A lone tryptophan stands out among the leucines and phenylalanines of this largely helical site on a bacterial hemerythrin, the target of a 70-residue minibinder. All structures and binding outcomes here are computed, not measured.

Target: MAFFTWEDRYSVNVFEMDEQHKKLVKMLNDLFEAMLSGKGREIVGKVLTDLVAYTKVHFSAEEELMRKNAYPDLLNHKKEHDALAKKAIELDQKFHSTKMSLTVETGNFLKDWLTNHILYTDKKYGQYLNAKGLK

Starting binder: MSKEEKKKEMEKQFEKFRKEFIREFFKRKGVDEDDAESLAEFLKSDDADEFAFAMEVFKFGEEILTSSLQ

Folding the sequences together gives this model.
Amino acid sequence: MAFFTWEDRYSVNVFEMDEQHKKLVKMLNDLFEAMLSGKGREIVGKVLTDLVAYTKVHFSAEEELMRKNAYPDLLNHKKEHDALAKKAIELDQKFHSTKMSLTVETGNFLKDWLTNHILYTDKKYGQYLNAKGLK
Amino acid sequence: MSKEEKKKEMEKQFEKFRKEFIREFFKRKGVDEDDAESLAEFLKSDDADEFAFAMEVFKFGEEILTSSLQ
Repeated sequence: MAFFTWEDRYSVNVFEMDEQHKKLVKMLNDLFEAMLSGKGREIVGKVLTDLVAYTKVHFSAEEELMRKNAYPDLLNHKKEHDALAKKAIELDQKFHSTKMSLTVETGNFLKDWLTNHILYTDKKYGQYLNAKGLK
Repeated sequence: MSKEEKKKEMEKQFEKFRKEFIREFFKRKGVDEDDAESLAEFLKSDDADEFAFAMEVFKFGEEILTSSLQ
């Protein structure tokens, strides 16, 4: 399976930040591999918690670098980081709840997504038949 | 490469990654994505909860990595 691959064109030309971004990519890939491998809820949960913890470490390091260099847009970056850190905590809490079950909202999202996937596939097949002169 | 171009390239790679993950997830769970009955049965299963969570993780991962380009 092709996971997300770090590419040199993603560099921000700061060695420490690039190395931390590569580590985030690796941890994200490890999480998805654990999900695909059926390694069990405990292993997936630990990988998720480690990713969430490292995300906070990375955001703090990036903000400190920006502060030391008087980066003009630091406050906007910190606002974005705080929002993402909150989402990370919520993901971790949701996964480690006593039972992870579909909410009505989540079930509707999946139903809509799969319904659109089915309709898209049927539409492409219908277009193929029409191109061959069939209605 | 501009920051906007890097973001667009990263978003393209993430979309490809998400599509490959979905294909592998369905394969390993025995879900035939070309069969409406198989998909309907999947939606009723506990595997749908796991799939929904993975999709939330994909959105989170994309947001982390694209925020890192700034």

Numbered positions belong to the binder, and names such as W113, that tryptophan, belong to the target. Each variant is built on and compared with the baseline, the best design so far.

## Variant 1

The substitutions are F to W at position 25 and G to A at 61, where the old residues graze L36 and L28, respectively. Does this variant bind less well than the baseline?

Prediction: Yes, less well. The tryptophan packs against L36 and the alanine against L28 and F32, but position 14 loses L28. The added methyl may crowd the helices, though its effect is not isolated.

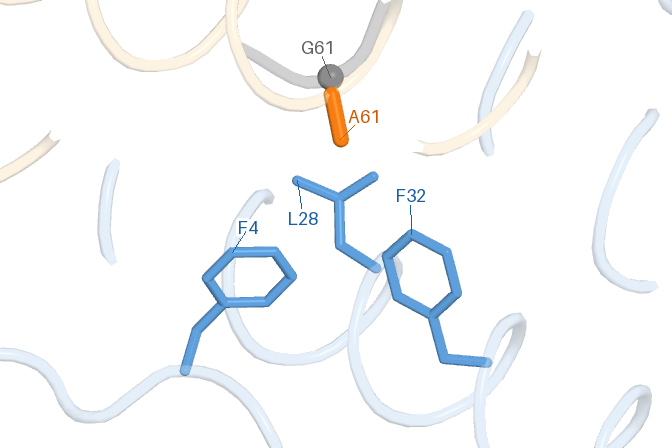
G to A at position 61, with the old side chain gray, the new one orange and target F4, L28 and F32 blue. The close-ups each come from a single predicted structure, whose polar contacts are dashed; only those that persist from model to model count as bonds in the text.

## Variant 2

This variant has F to W at position 17, F to M at 25 and E to W at 63. Position 17 lies against M1, F3, F4 and F32, 25 grazes L36, and 63 touches L84 and pairs with K87. True or false: these substitutions boost affinity.

Prediction: False; affinity falls sharply. Position 17 trades M1 for L28, 25 still grazes L36, and 63 hydrogen-bonds to E80 but loses its salt bridge. Position 13 loses its hydrogen bonds, perhaps displaced by the larger ring nearby.

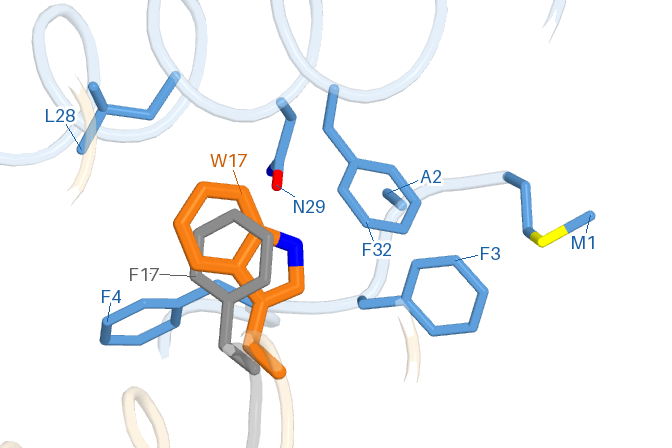
F to W at position 17, near target M1, F3, F4, L28 and F32.

## Variant 3

Here come A to G at position 48, F to W at 60 and G to A at 61. Position 48 brushes L102 and L110, 60 rests on A88 and L91, and 61 grazes L28. True or false: this variant binds less tightly.

Prediction: True, much less tightly. Position 48 loses contact, 61 packs against L28, and the tryptophan extends to L51, T55, L84 and K87. The salt bridge from 63 disappears, suggesting that extra bulk shifts the third helix.

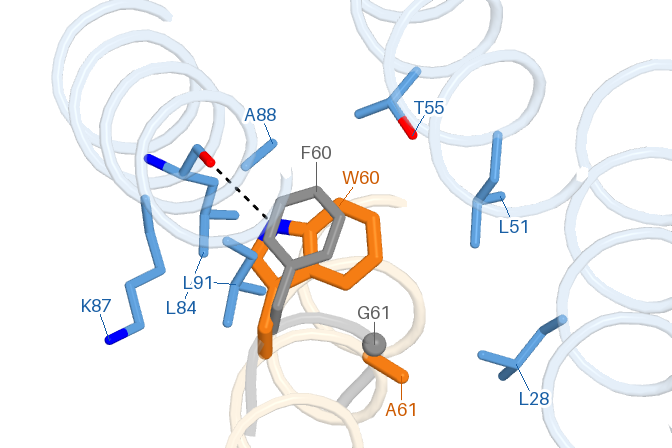
F to W at position 60 and G to A at 61, near target L28, L51, A88 and L91.

## Variant 4

Q to M at position 13 accompanies L to M at 43. The glutamine touches F4 and hydrogen-bonds to Y10 and the T5 backbone; the leucine meets L110 and L114. Quick question: does the pair improve binding?

Prediction: No, binding is worse. The methionines touch F4 and Y10 from position 13, and only L114 from 43. Methionine cannot replace the amide's hydrogen bonds, a plausible cost.

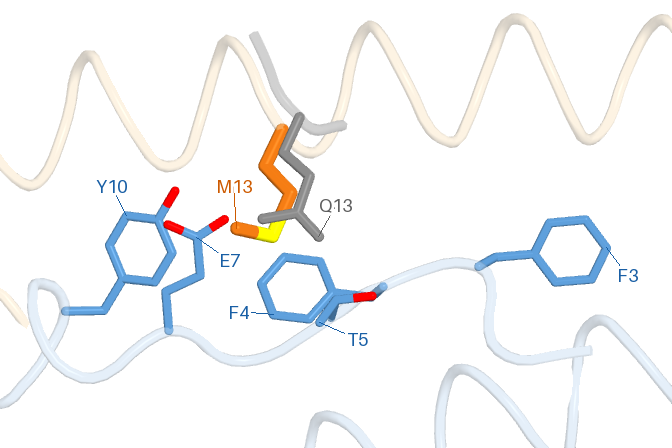
Q to M at position 13, near target F4, T5 and Y10.

## Variant 5

The substitutions are A to Q at position 48, A to I at 54 and L to N at 65. The alanines brush L102 and L110, and F32 and M35, respectively; the leucine packs against F4 and V25. Is this an improvement for binding?

Prediction: No, a large step backward, with no reliable placement of the binder. Asparagine's polar amide may be ill suited to this nonpolar patch, or the enlarged side chains may not fit.

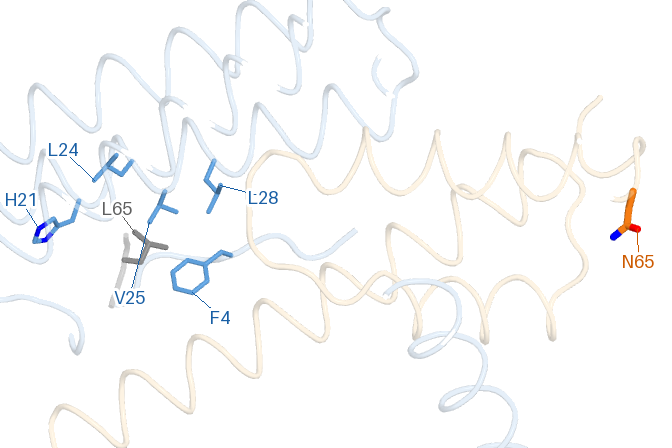
L to N at position 65, laid onto the baseline's pose near target F4, V25 and L28.

## Variant 6

R to Y at position 28 joins S to Q at 68. The arginine touches L36 and hydrogen-bonds to its backbone, while the serine bonds to H21. Does the pair disrupt association?

Prediction: Yes, severely. The glutamine bonds to H21 and H58, but the tyrosine only skims M35, L36 and G38, and positions 57, 64 and 70 lose packing. The longer glutamine may push the third helix outward.

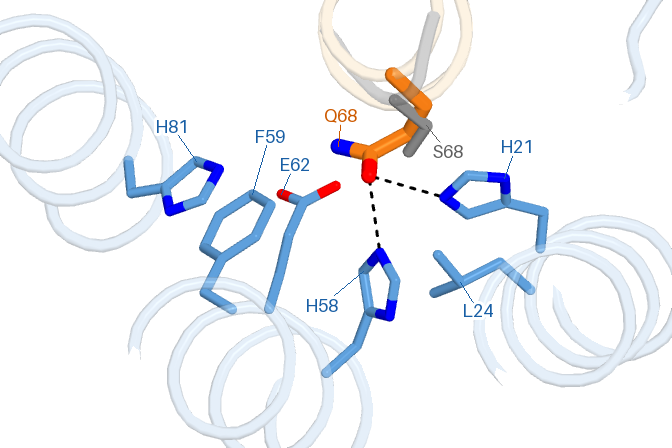
S to Q at position 68, near target H21 and H58.

## Variant 7

This variant has F to W at position 14, which contacts F4 and L28, and Q to N at 70, which contacts H77. Does it bind less well than the baseline?

Prediction: No, it binds better, and both substitutions enter the baseline. The tryptophan meets F4 and F32, and the asparagine keeps H77. Position 65 gains L28, while 64 trades T55 for F59 and L84. A snugger nonpolar core may explain the gain, but neither substitution is isolated.

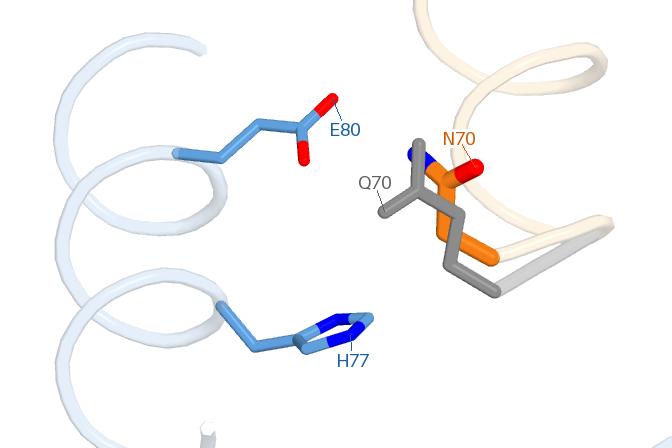
Q to N at position 70, near target H77 and E80.

## Variant 8

Here come K to E at position 19, F to W at 25 and K to R at 29. Neither lysine has a steady target contact; the phenylalanine now rests on L36. True or false: these substitutions boost affinity.

Prediction: True, affinity rises, and all three are carried forward. The glutamate makes no steady contact and the tryptophan keeps L36. The arginine hydrogen-bonds to the M35 and L36 backbone, while position 28 gives up its bond to L36. Arginine may usefully cap the end of this target helix. The same tryptophan appears in the less favorable variant 1, so its own value is uncertain.

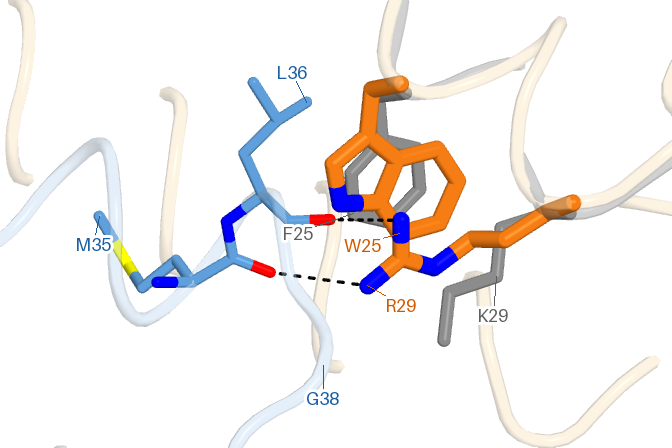
F to W at position 25 and K to R at 29, near target M35, L36 and G38.

## Variant 9

L to F at position 43 accompanies F to W at 60. The leucine touches L114, and the phenylalanine A88 and L91. True or false: this variant binds less tightly.

Prediction: True, far less tightly, and the modelled complex is unreliable. Both side chains grow, so crowding is plausible, as with tryptophan at 60 in variant 3.

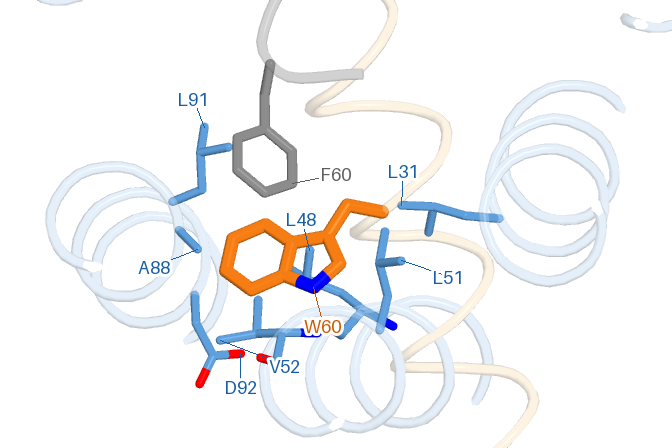
F to W at position 60, laid onto the baseline's pose near target L51, A88 and L91.

## Variant 10

The substitutions are L to F at position 43, D to E at 46 and I to V at 64. Position 43 touches L114, 46 has no steady partner, and 64 meets L24, F59 and L84. Quick question: does binding improve?

Prediction: No, it is much worse, with no dependable binding arrangement. Phenylalanine at 43, shared with variant 9, is a suspect, and the shorter valine may leave a cavity.

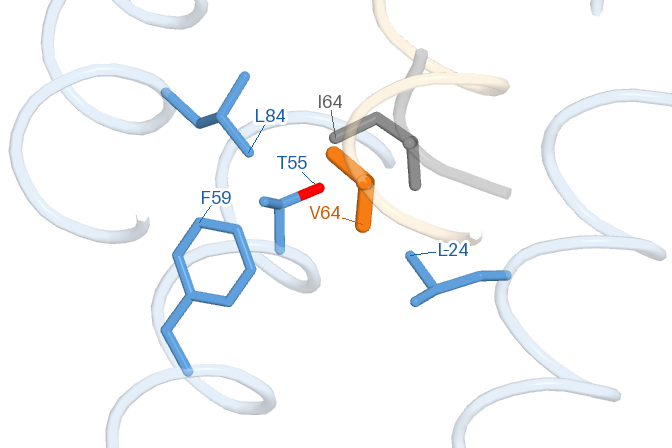
I to V at position 64, near target L24, F59 and L84.

## Variant 11

E to D at position 33 joins L to A at 69. The glutamate touches H117 and bonds to it through its own backbone; the leucine lies against Y10. Is this an improvement for binding?

Prediction: No, a step backward. The aspartate keeps those contacts and adds a hydrogen bond to H117, but the alanine leaves Y10 and only grazes V12. The lost packing probably outweighs the new bond.

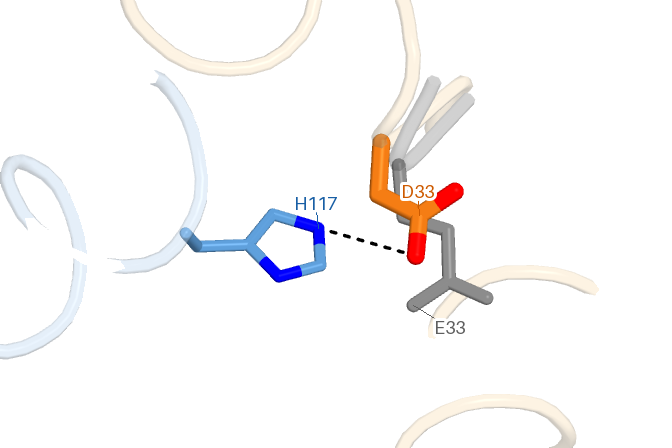
E to D at position 33, beside target H117.

## Variant 12

This variant has M to E at position 1, E to A at 9 and E to R at 56. Positions 1 and 9 touch R9, the latter through a salt bridge. Position 56 touches L91, bonds to T106 and pairs with K94. Do these substitutions disrupt association?

Prediction: Yes, severely, and no trustworthy complex emerges. Removing both salt-bridging glutamates and putting a positive charge near K94 probably spoils the charge match.

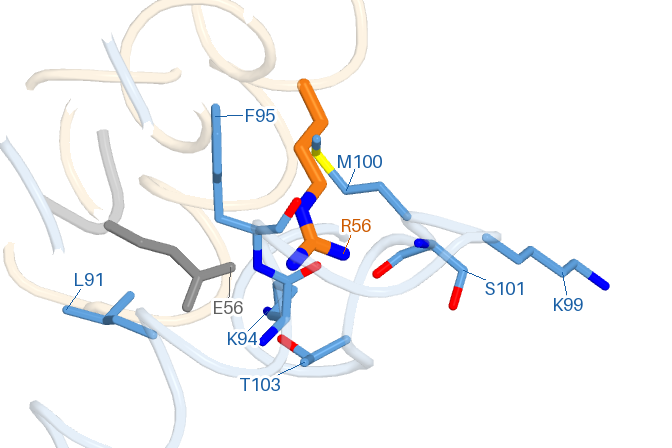
E to R at position 56, laid onto the baseline's pose near target L91 and K94.

## Variant 13

Here come R to K at position 29, E to Q at 33 and F to I at 51. The old residues engage the M35 and L36 backbone, H117, and L110, respectively. Does this variant bind less well?

Prediction: Yes, much less well. The isoleucine keeps L110, but the lysine has no steady contact, the glutamine only brushes H117, and position 26 slips from W113 to L114. The lost hydrogen bonds may have anchored this region.

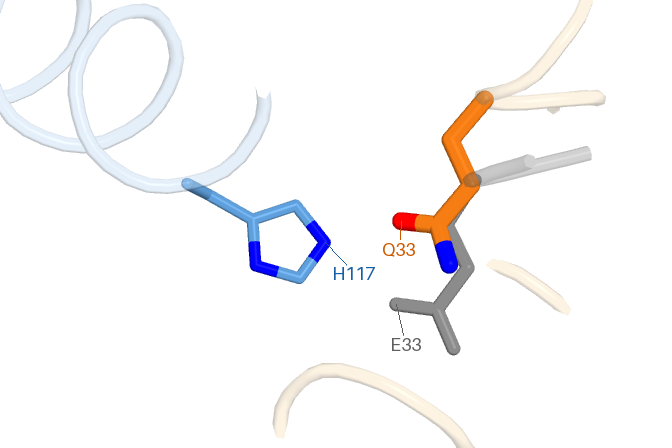
E to Q at position 33, beside target H117.

## Variant 14

The substitutions are K to Q at position 6, F to K at 58 and F to N at 60. Position 6 touches R9 and bonds to the S11 backbone, 58 meets F32, and 60 meets A88 and L91. True or false: affinity increases.

Prediction: False; it drops steeply, and the binder's placement is uncertain. Replacing aromatic rings with charged and polar groups likely undermines the nonpolar core.

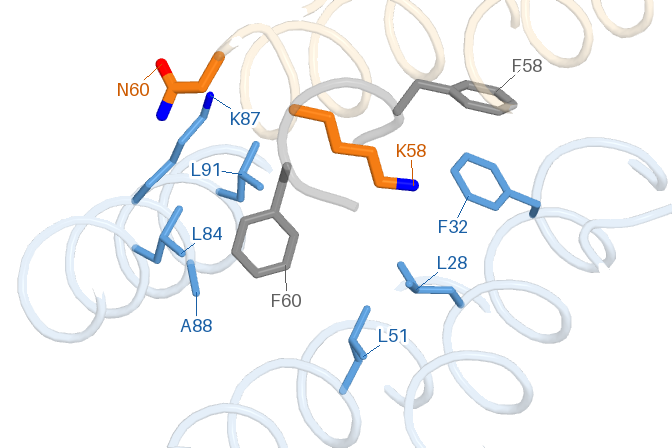
F to N at position 60 and F to K at 58, laid onto the baseline's pose near target F32, A88 and L91.

## Variant 15

This variant has F to Y at position 17, L to V at 39 and A to V at 52. Position 17 contacts M1, F3, F4 and F32, 39 contacts L114 and H117, and 52 contacts L110. True or false: it binds less tightly.

Prediction: True, by a wide margin. Position 52 adds T106 and F109, but the tyrosine keeps only F3 and F4, and 39 merely skims L114. As in variant 2, position 17 may lack room for more than phenylalanine.

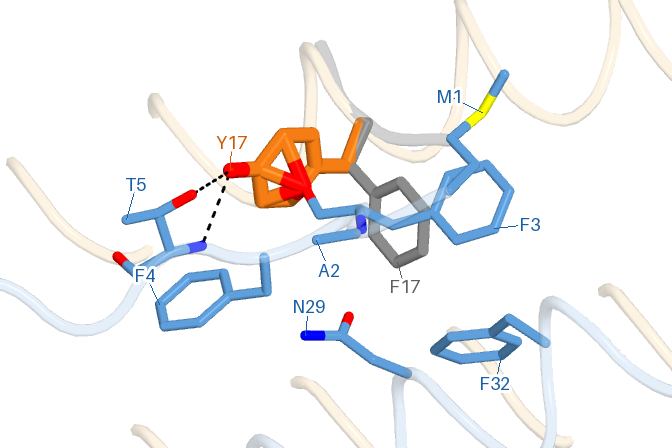
F to Y at position 17, near target M1, F3, F4 and F32.

## Variant 16

L to A at position 39 accompanies N to L at 70. The leucine touches L114 and H117; the asparagine touches H77 and hydrogen-bonds to E80. Quick question: does binding improve?

Prediction: No, it is far worse. The alanine only grazes L114 and the new leucine finds no steady partner. Position 39 seems to need reach, and 70 a polar group.

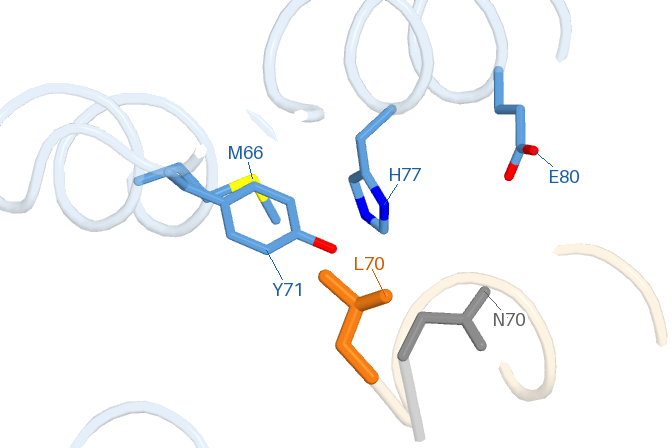
N to L at position 70, near target H77 and E80.

## Variant 17

Here come W to F at position 14 and F to Y at both 53 and 60. Position 14 meets F4 and F32, 53 sits among M35, L48, L91 and F95, and 60 meets A88 and L91. Is this an improvement for binding?

Prediction: No, a large step backward. Position 14 swaps F32 for L28, 53 swaps L48 for M100 and bonds to the L91 backbone, and 60 keeps its partners. Burying hydroxyls may be costly, and the reversal at 14 may contribute.

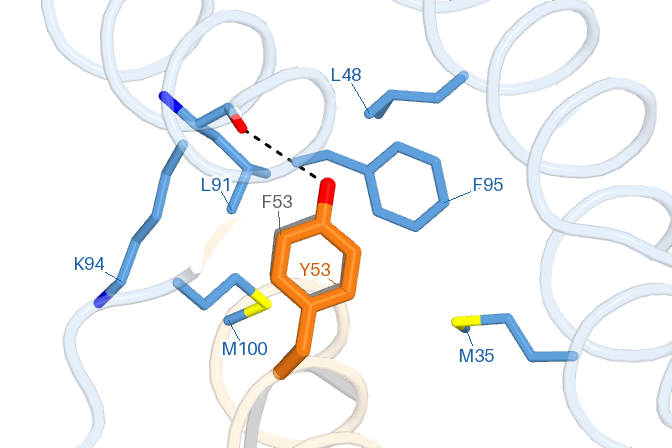
F to Y at position 53, near target M35, L48, L91 and F95.

## What the target favors

Variant 8 is the best overall, with a confidently modelled interface and far better predicted binding than the start.

Final binder: MSKEEKKKEMEKQWEKFREEFIREWFKRRGVDEDDAESLAEFLKSDDADEFAFAMEVFKFGEEILTSSLN

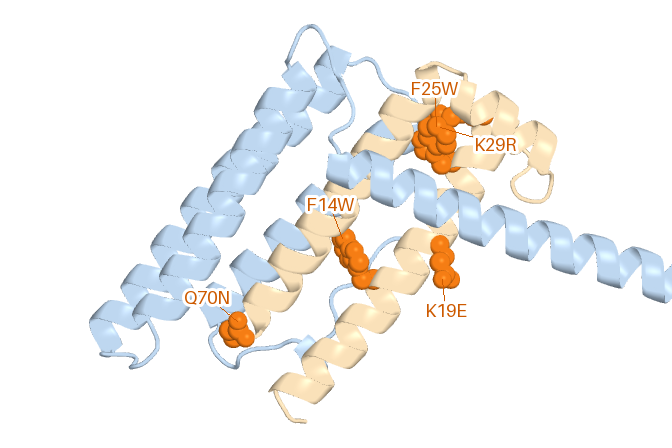
The final complex, with the target pale blue, the binder pale orange and side chains that differ from the start as orange spheres.

Because substitutions come in groups, individual preferences remain inferences. The predictions favor a closely fitted nonpolar core: tryptophan at position 14 and phenylalanines at 17 and 58 against F32, phenylalanines at 53 and 60 against L91, and isoleucine at 64 and leucine at 65 along the third helix. Leucines suit positions 39 and 43 beside L114, and 69 beside Y10.

Around that core, they favor glutamine at 13, arginine at 29, serine at 68 and asparagine at 70, with glutamates at 9, 56 and 63 facing R9, K94 and K87. They disfavor larger rings at 17, 43 and 60, polar groups in the core, shortened leucines and lost salt bridges. Extra contacts at one position often come with losses elsewhere, so the predictions reward the fit of the whole interface.